Researcher: The target is a DUF2922 domain-containing protein from Alicyclobacillaceae: MAAKVSLHLMFMTDRNKKVRIAIPNPKQPVDPTAVQNAAQLIVEKGVFDLPQGKIVQALPAEQTQTDTSSVS

The starting binder is an antibody Fv, numbered sequentially along each chain: VH: QVQLVQSGAEVKKPGASVKVSCKASGYTFTKYFIHWVRQAPGQGLEWMGRIFPKHGIPKYAPRLQDRVTMTRDTSTSTVYMELSSLRSEDTAVYYCARGDKSQPDRVYWGQGTTVTVSS VL: DVVMTQSPLSLPVTLGQPASISCKSSQSLLDDFGKYQLNWFQQRPGQSPRRLIYEASKRASGVPDRFSGSGSGTDFTLKISRVEAEDVGVYYCMQSLDLPFTFGQGTRLEIK

Backbone model:
Amino acid sequence: MAAKVSLHLMFMTDRNKKVRIAIPNPKQPVDPTAVQNAAQLIVEKGVFDLPQGKIVQALPAEQTQTDTSSVS
Amino acid sequence: QVQLVQSGAEVKKPGASVKVSCKASGYTFTKYFIHWVRQAPGQGLEWMGRIFPKHGIPKYAPRLQDRVTMTRDTSTSTVYMELSSLRSEDTAVYYCARGDKSQPDRVYWGQGTTVTVSS
Amino acid sequence: DVVMTQSPLSLPVTLGQPASISCKSSQSLLDDFGKYQLNWFQQRPGQSPRRLIYEASKRASGVPDRFSGSGSGTDFTLKISRVEAEDVGVYYCMQSLDLPFTFGQGTRLEIK
Repeated sequence: MAAKVSLHLMFMTDRNKKVRIAIPNPKQPVDPTAVQNAAQLIVEKGVFDLPQGKIVQALPAEQTQTDTSSVS
Repeated sequence: QVQLVQSGAEVKKPGASVKVSCKASGYTFTKYFIHWVRQAPGQGLEWMGRIFPKHGIPKYAPRLQDRVTMTRDTSTSTVYMELSSLRSEDTAVYYCARGDKSQPDRVYWGQGTTVTVSS
Repeated sequence: DVVMTQSPLSLPVTLGQPASISCKSSQSLLDDFGKYQLNWFQQRPGQSPRRLIYEASKRASGVPDRFSGSGSGTDFTLKISRVEAEDVGVYYCMQSLDLPFTFGQGTRLEIK
């Protein structure tokens, strides 16, 4: 099976809850600066109203690969 | 370089209010939480609350929520902590700090502001 | 509120010897993403606190590798492999899982 890479943008809400938003088919190699900028834009636009509360802060993104083990 | 510079020491009487400022520089002010932590003489640290400067939404420690107000002014990159109905047990050093899960390896502290409450 | 309990509260140590500080929380500090939200701070005499450890075991930027953190669930430990004179001060654990954030009582480290 070919390796699949998943990229999740991670956020903190005003209720101190973590939220994960999946990015399908991320371009490779993943650019950490571009990822951080995209996540910050989501915080700035403030458009997501979730059960966990308002997204107020971007957290470090998570990248995973499904063919072997978790990437740390 | 990230700096948090706080306003000077204050002496207050019981029942009064105090407002401490924390001016941030060296980073994008609106991107990171600012926390307030206090330390009574010879005592440990107590988290008072935090504010996210982008939206100005604070969260307070429940013990203090009736007496504490945290605000910010984005035009001056400054956060404020106001504590009302002061008591002698509010005598402490008050710190602002930038501590943020977006940069979990880095925390920056202000120099501290001594508030003394005495009759 | 999550209660944080440190032991010992006073820790006299001979220079060059190891030191160990325990911190226990009243509930698990595991977050939704598999990270323990436990921090260790150092406060040298007359100074603002400084974070040493985050996520239970990760050293903050600029912290010497003689400092290490370990633990899981509710039980955490800070270790100093070889105590130096500059390590004198008070050490605090703090949970950052749930609001309000809460600190342990502090452990005063002194050189014998």

Which part of the target is involved?

Modeller: The site takes in strand and loop residues between Met10 and Arg20 and between Lys54 and Pro60, plus helical Gln40, Val43 and Glu44. All structures and binding changes here are computed rather than measured.

Researcher: The starting design has no reliable pose, so the partners of VL Phe33 in CDR-L1 are unknown. How would binding shift with VL F33D?

Modeller: It would probably not shift, and the starting design remains the incumbent, the best so far. With a carboxylate in place of the aromatic ring, the pose is still uncertain.

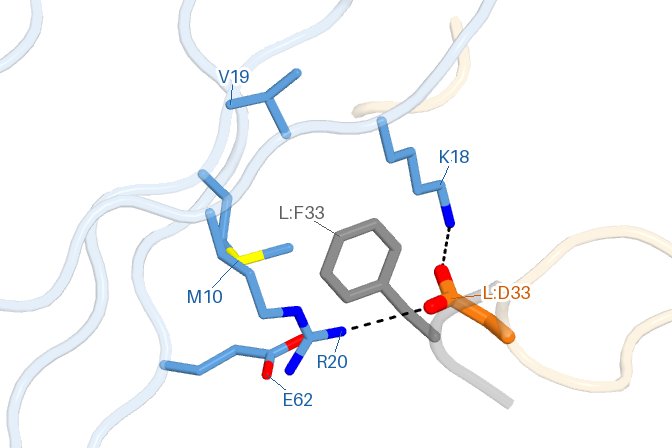
VL F33D, with the old side chain in gray, the new in orange, and target residues including Met10, Lys18 and Arg20 in blue. These views use one predicted model apiece and draw its polar contacts as dashes; the text follows the consensus of the predictions, so the two can differ.

Researcher: Where does VL F33N, a neutral amide at that position, land relative to the incumbent?

Modeller: Below it, in the predictions. Asparagine is about the size of aspartate, so charge may help offset losing the ring, but no dependable contacts support that inference.

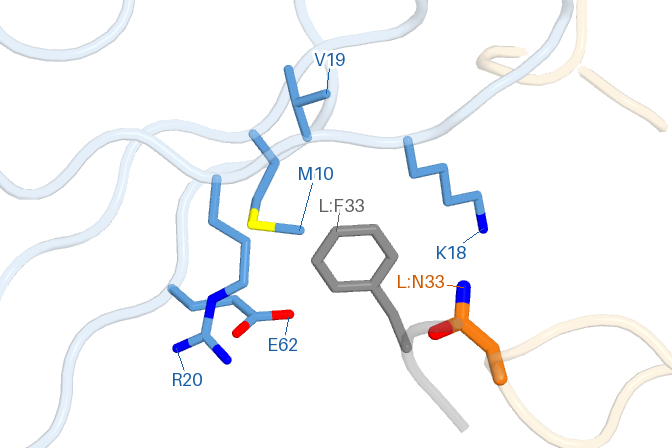
VL F33N beside target Met10, Lys18 and Arg20.

Researcher: VL Gln37, also in CDR-L1, has no assignable partner either. Judge VL Q37W: does binding drop?

Modeller: Yes, predicted binding drops. Tryptophan is much bulkier than glutamine, though the pose is too doubtful to show whether crowding is responsible.

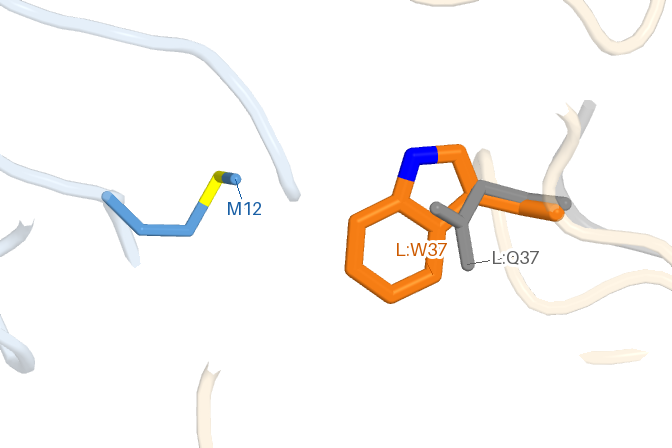
VL Q37W near target Met12, with the old binder laid onto the new pose.

Researcher: VH Asp100 sits in CDR-H3, its contacts also unknown. Up, down or flat: how does VH D100L affect binding?

Modeller: Down, as modelled. A charged side chain becomes hydrophobic, and there is no trustworthy interface to explain the cost.

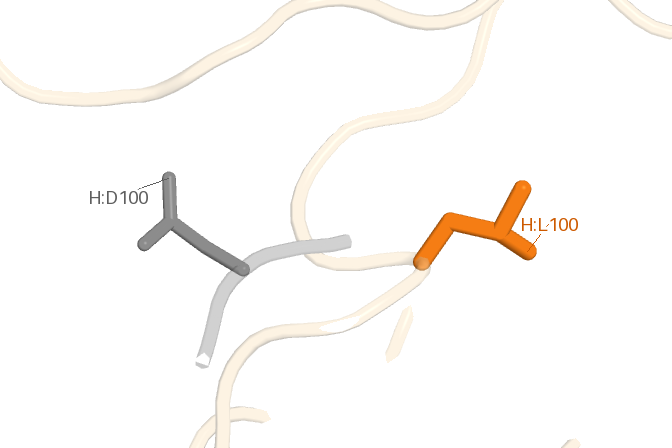
VH D100L, with the old binder overlaid on the new pose and no target residue close enough to draw.

Researcher: Back to VL Phe33. Is VL F33P enhancing, neutral or detrimental for affinity?

Modeller: Detrimental, by prediction. Proline removes the aromatic group and constrains the backbone. Either could matter, but the binder's placement remains unresolved.

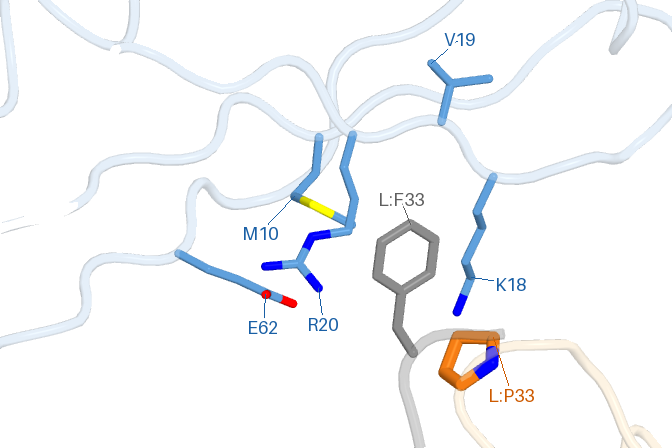
VL F33P with target Met10, Lys18 and Arg20.

Researcher: VL Ser96 in CDR-L3 has no established contacts. Would VL S96L help or hurt the interaction?

Modeller: It is expected to hurt. Leucine may need more room than this position offers, although no firm pose confirms that.

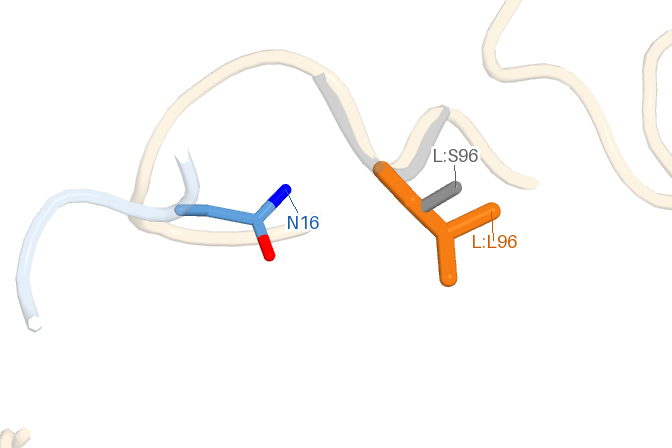
VL S96L near target Asn16, with the old binder superimposed on the new pose.

Researcher: How would binding shift with VH R50T in CDR-H2 together with VL F33T? Neither the arginine nor the phenylalanine has known partners.

Modeller: It would likely weaken. A positive charge and an aromatic ring disappear at once, and the pose stays uncertain, so neither replacement can be singled out.

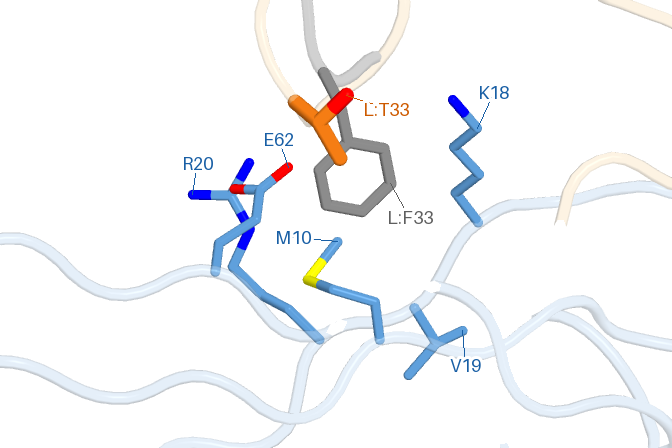
VL F33T alongside target Met10, Lys18 and Arg20.

Researcher: Where does VL F33Q, exchanging that same ring for a longer amide, land against the incumbent?

Modeller: Below it, as computed, again without interpretable contacts. Of these substitutes for VL Phe33, only aspartate keeps pace.

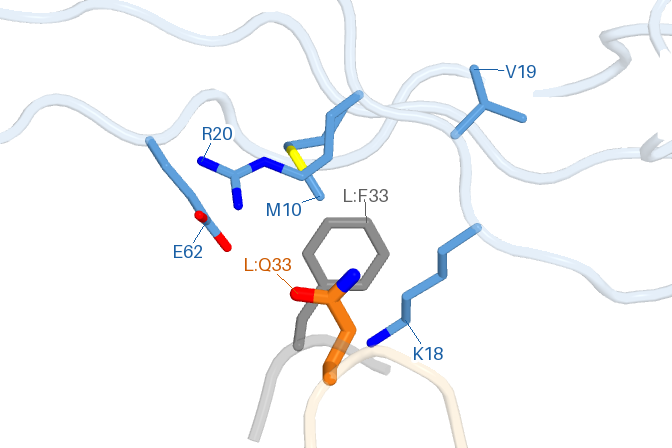
VL F33Q near target Met10, Lys18 and Arg20.

Researcher: VL Leu99 lies in CDR-L3, with its contacts undetermined. Judge VL L99T: does binding drop?

Modeller: Yes, it is predicted to drop. Threonine is smaller and more polar, but I cannot point to a particular lost contact.

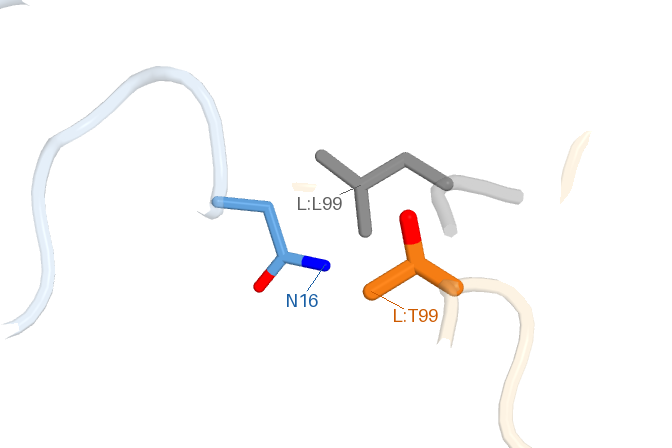
VL L99T beside target Asn16.

Researcher: Up, down or flat for VL L99H, which swaps that leucine's side chain for one with a polar ring?

Modeller: Down, in computed binding. The pose is again too uncertain to supply a reason.

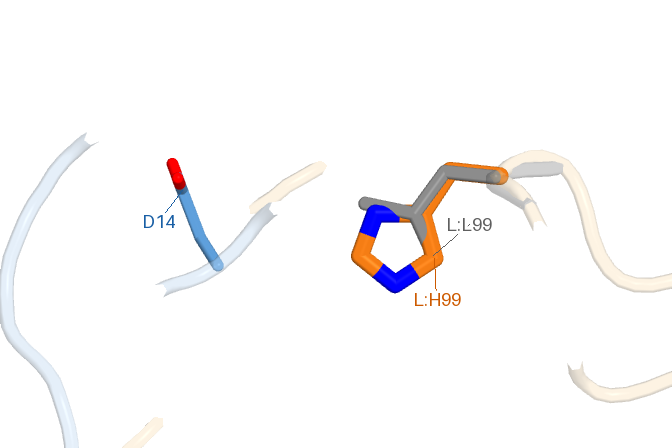
VL L99H near target Asp14, with the old binder laid onto the new pose.

Researcher: Classify VL L99R, a long, positively charged side chain there: enhancing, neutral or detrimental?

Modeller: Detrimental to predicted affinity, with no settled pose. Threonine, histidine and arginine all fall short, suggesting that leucine's hydrophobic shape is useful. The starting design is still the incumbent.

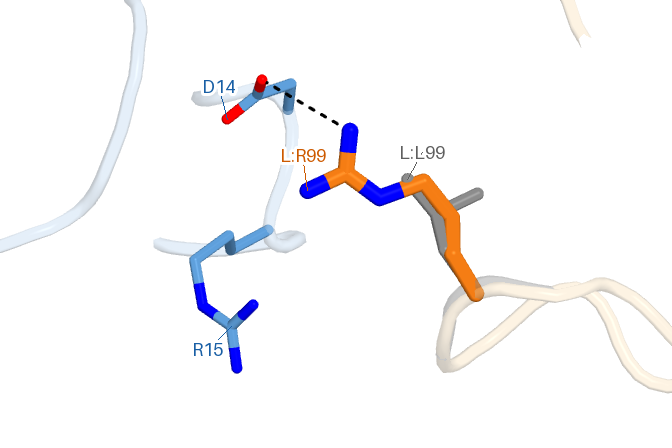
VL L99R near target Asp14 and Arg15, with the old binder overlaid on the new pose.

Researcher: VH Ser102 in CDR-H3 likewise has no defined partner. Would VH S102I help or hurt?

Modeller: Help, and by a large predicted margin. Contacts can now be assigned, with VH Ile102 resting against target Gln57 and Leu59. Its branched hydrocarbon probably covers the leucine and the glutamine's methylene groups as a small, polar serine cannot. This variant becomes the incumbent.

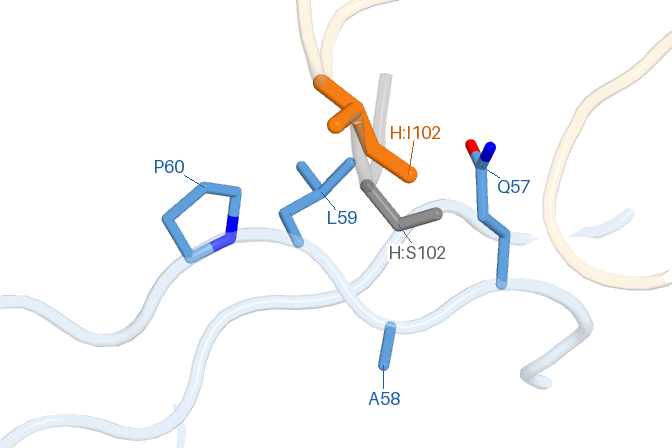
VH S102I with target Gln57, Ala58, Leu59 and Pro60.

Researcher: In that incumbent, VH Phe52 in CDR-H2 lies against target Val56 and Gln57, while VL Gln37 makes no consistent contact. How would binding shift with VH F52M plus VL Q37E?

Modeller: It is predicted to strengthen. VH Met52 keeps the contact with target Gln57, and VL Glu37 forms a salt bridge with target Lys18. VL Asp31 also pairs with that lysine, while VH Phe33 takes over from VH Lys101 against target Met12.

Acidic groups around the lysine may account for the gain, or flexible methionine may let its neighbours settle better. Their contributions cannot be separated, and both replacements carry forward.

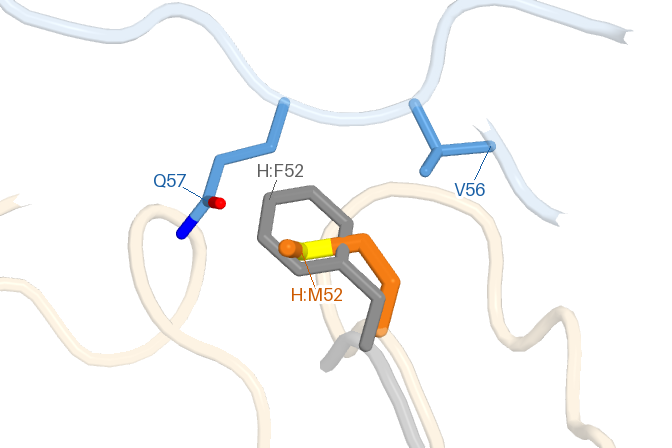
VH F52M beside target Val56 and Gln57.

Researcher: In CDR-L3, VL Asp98 forms a salt bridge with target Lys17, and VL Phe101 leans on target Asn16. Where does VL D98G with VL F101L land relative to the incumbent?

Modeller: Below it, by prediction. VL Gly98 and Leu101 only graze target Asn16. The bridge to target Lys17 is gone, as is one between VH Lys59 and target Asp14, although VH Lys101 regains target Met12. Lost charge pairing and looser packing are both plausible causes. Neither replacement is kept.

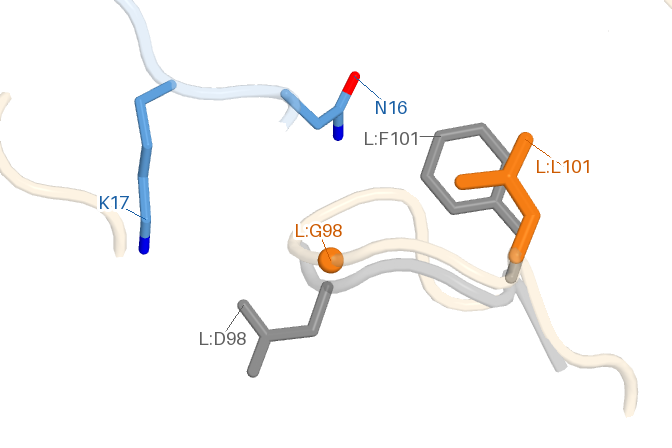
VL D98G and VL F101L with target Asn16 and Lys17.

Researcher: VH Lys54 in CDR-H2 lies against target Glu44 and forms a salt bridge with it. Judge VH K54L: does binding drop?

Modeller: No, predicted binding climbs. VH Leu54 gives up the bridge but nestles against both Val43 and Glu44 on the target helix. Salt bridges near solvent often contribute little because water competes for the charges, so covering the valine may be worth more. The incumbent now includes this replacement.

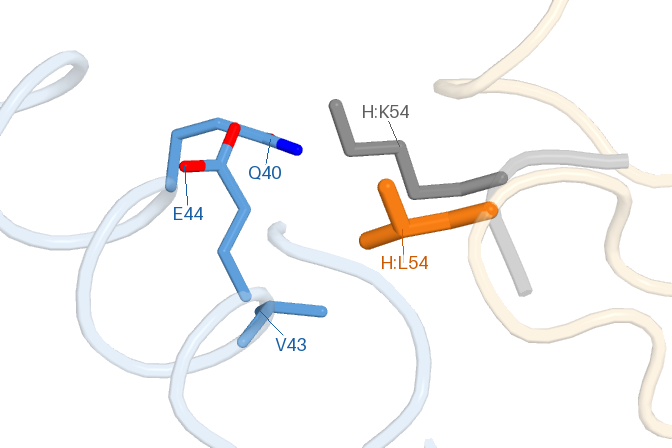
VH K54L beside target Gln40, Val43 and Glu44.

Researcher: VH Phe33, in CDR-H1, touches target Met12, Val56 and Gln57. Up, down or flat for VH F33Q?

Modeller: Down, as modelled. VH Gln33 hydrogen-bonds to target Gln57, as does VH Asp100, but the ring's packing is lost. VH Arg50 gains a hydrogen bond to the backbone of target Asp14 and loses one to target Asn16. The new polar contacts apparently cannot repay uncovering the hydrophobic methionine and valine, so phenylalanine stays.

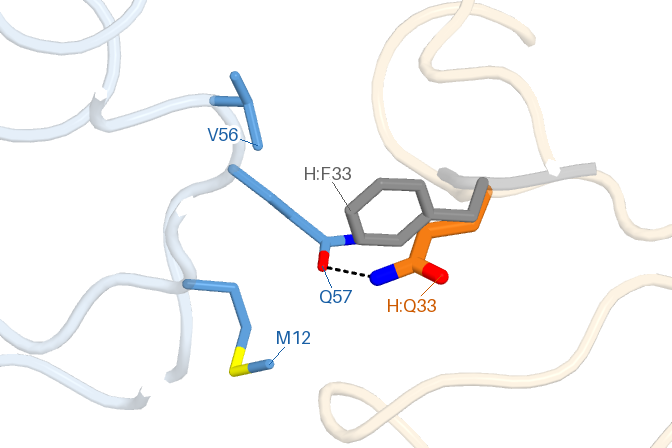
VH F33Q with target Met12, Val56 and Gln57.

Researcher: VH Asp100 now just brushes target Gln57, and VL Leu97 in CDR-L3 makes a backbone hydrogen bond to target Asn16. Classify VH D100L with VL L97S: enhancing, neutral or detrimental?

Modeller: Strongly detrimental to predicted affinity, so the incumbent stands. VH Leu100 finds no lasting partner, while VL Ser97 keeps the backbone bond. Packing is lost between VH Phe33 and target Met12, VH His55 and target Val43, and VH Ile57 and target Lys54. In exchange, VH Arg50 bonds to the backbone of target Asp14, and VH Lys101 touches target Met12 and bonds to target Asn16.

Such scattered changes suggest that the interface shifts. VH D100L also fares worse alone in the starting design, so the aspartate may support its loop, but its share of this larger loss is unknown.

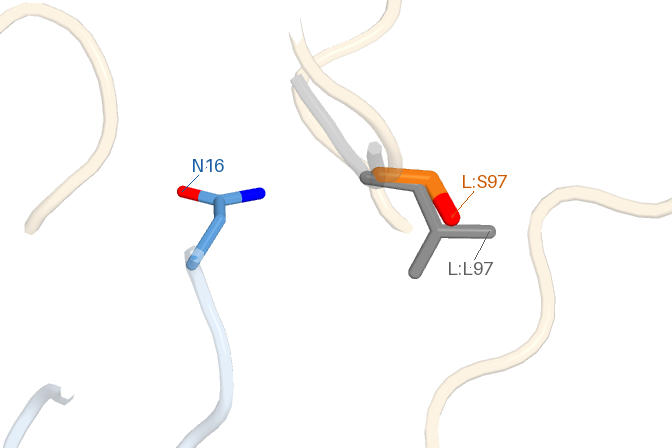
VL L97S beside target Asn16.

Researcher: Which design comes out best overall?

Modeller: The one carrying VH S102I, VH F52M, VH K54L and VL Q37E. It is predicted to bind far better than the start, with a confidently modelled interface: VH: QVQLVQSGAEVKKPGASVKVSCKASGYTFTKYFIHWVRQAPGQGLEWMGRIMPLHGIPKYAPRLQDRVTMTRDTSTSTVYMELSSLRSEDTAVYYCARGDKIQPDRVYWGQGTTVTVSS VL: DVVMTQSPLSLPVTLGQPASISCKSSQSLLDDFGKYELNWFQQRPGQSPRRLIYEASKRASGVPDRFSGSGSGTDFTLKISRVEAEDVGVYYCMQSLDLPFTFGQGTRLEIK

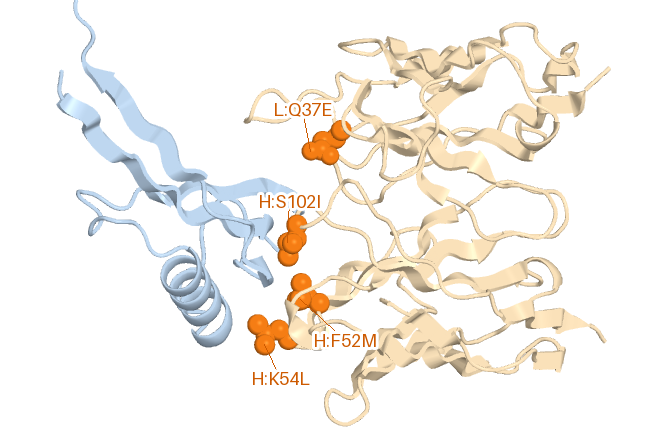
The whole final complex, with the target pale blue, the binder pale orange, and side chains that differ from the start as orange spheres.

Researcher: What does this target want from a binder?

Modeller: The predictions favor hydrophobic packing from VH. The clearest evidence is for VH Ile102 against target Gln57 and Leu59, VH Leu54 against target Val43 and Glu44, and aromatic VH Phe33 across target Met12, Val56 and Gln57. In the final model, VH Met52 also meets target Val56 and Gln57, while VL Phe33 covers target Met10, Lys18 and Arg20.

They also favor acidic VL partners for the target's lysines: VL Asp31 for Lys18 and VL Asp98 for Lys17. VL Glu37 is less certain, since it arrives in a pair and its bridge is not among the final contacts. Target Asn16 is held by VH Arg50, the backbones of VL Ser96 and Leu97, and the hydrophobic side chains of VL Leu99 and Phe101.

The predictions argue against glutamine for VH Phe33, polar substitutes for VL Leu99, amides or proline for VL Phe33, tryptophan at VL position 37, and leucine for VL Ser96 or VH Asp100. Where this target offers nonpolar surface, they favor covering it, even at the price of a hydrogen bond or salt bridge.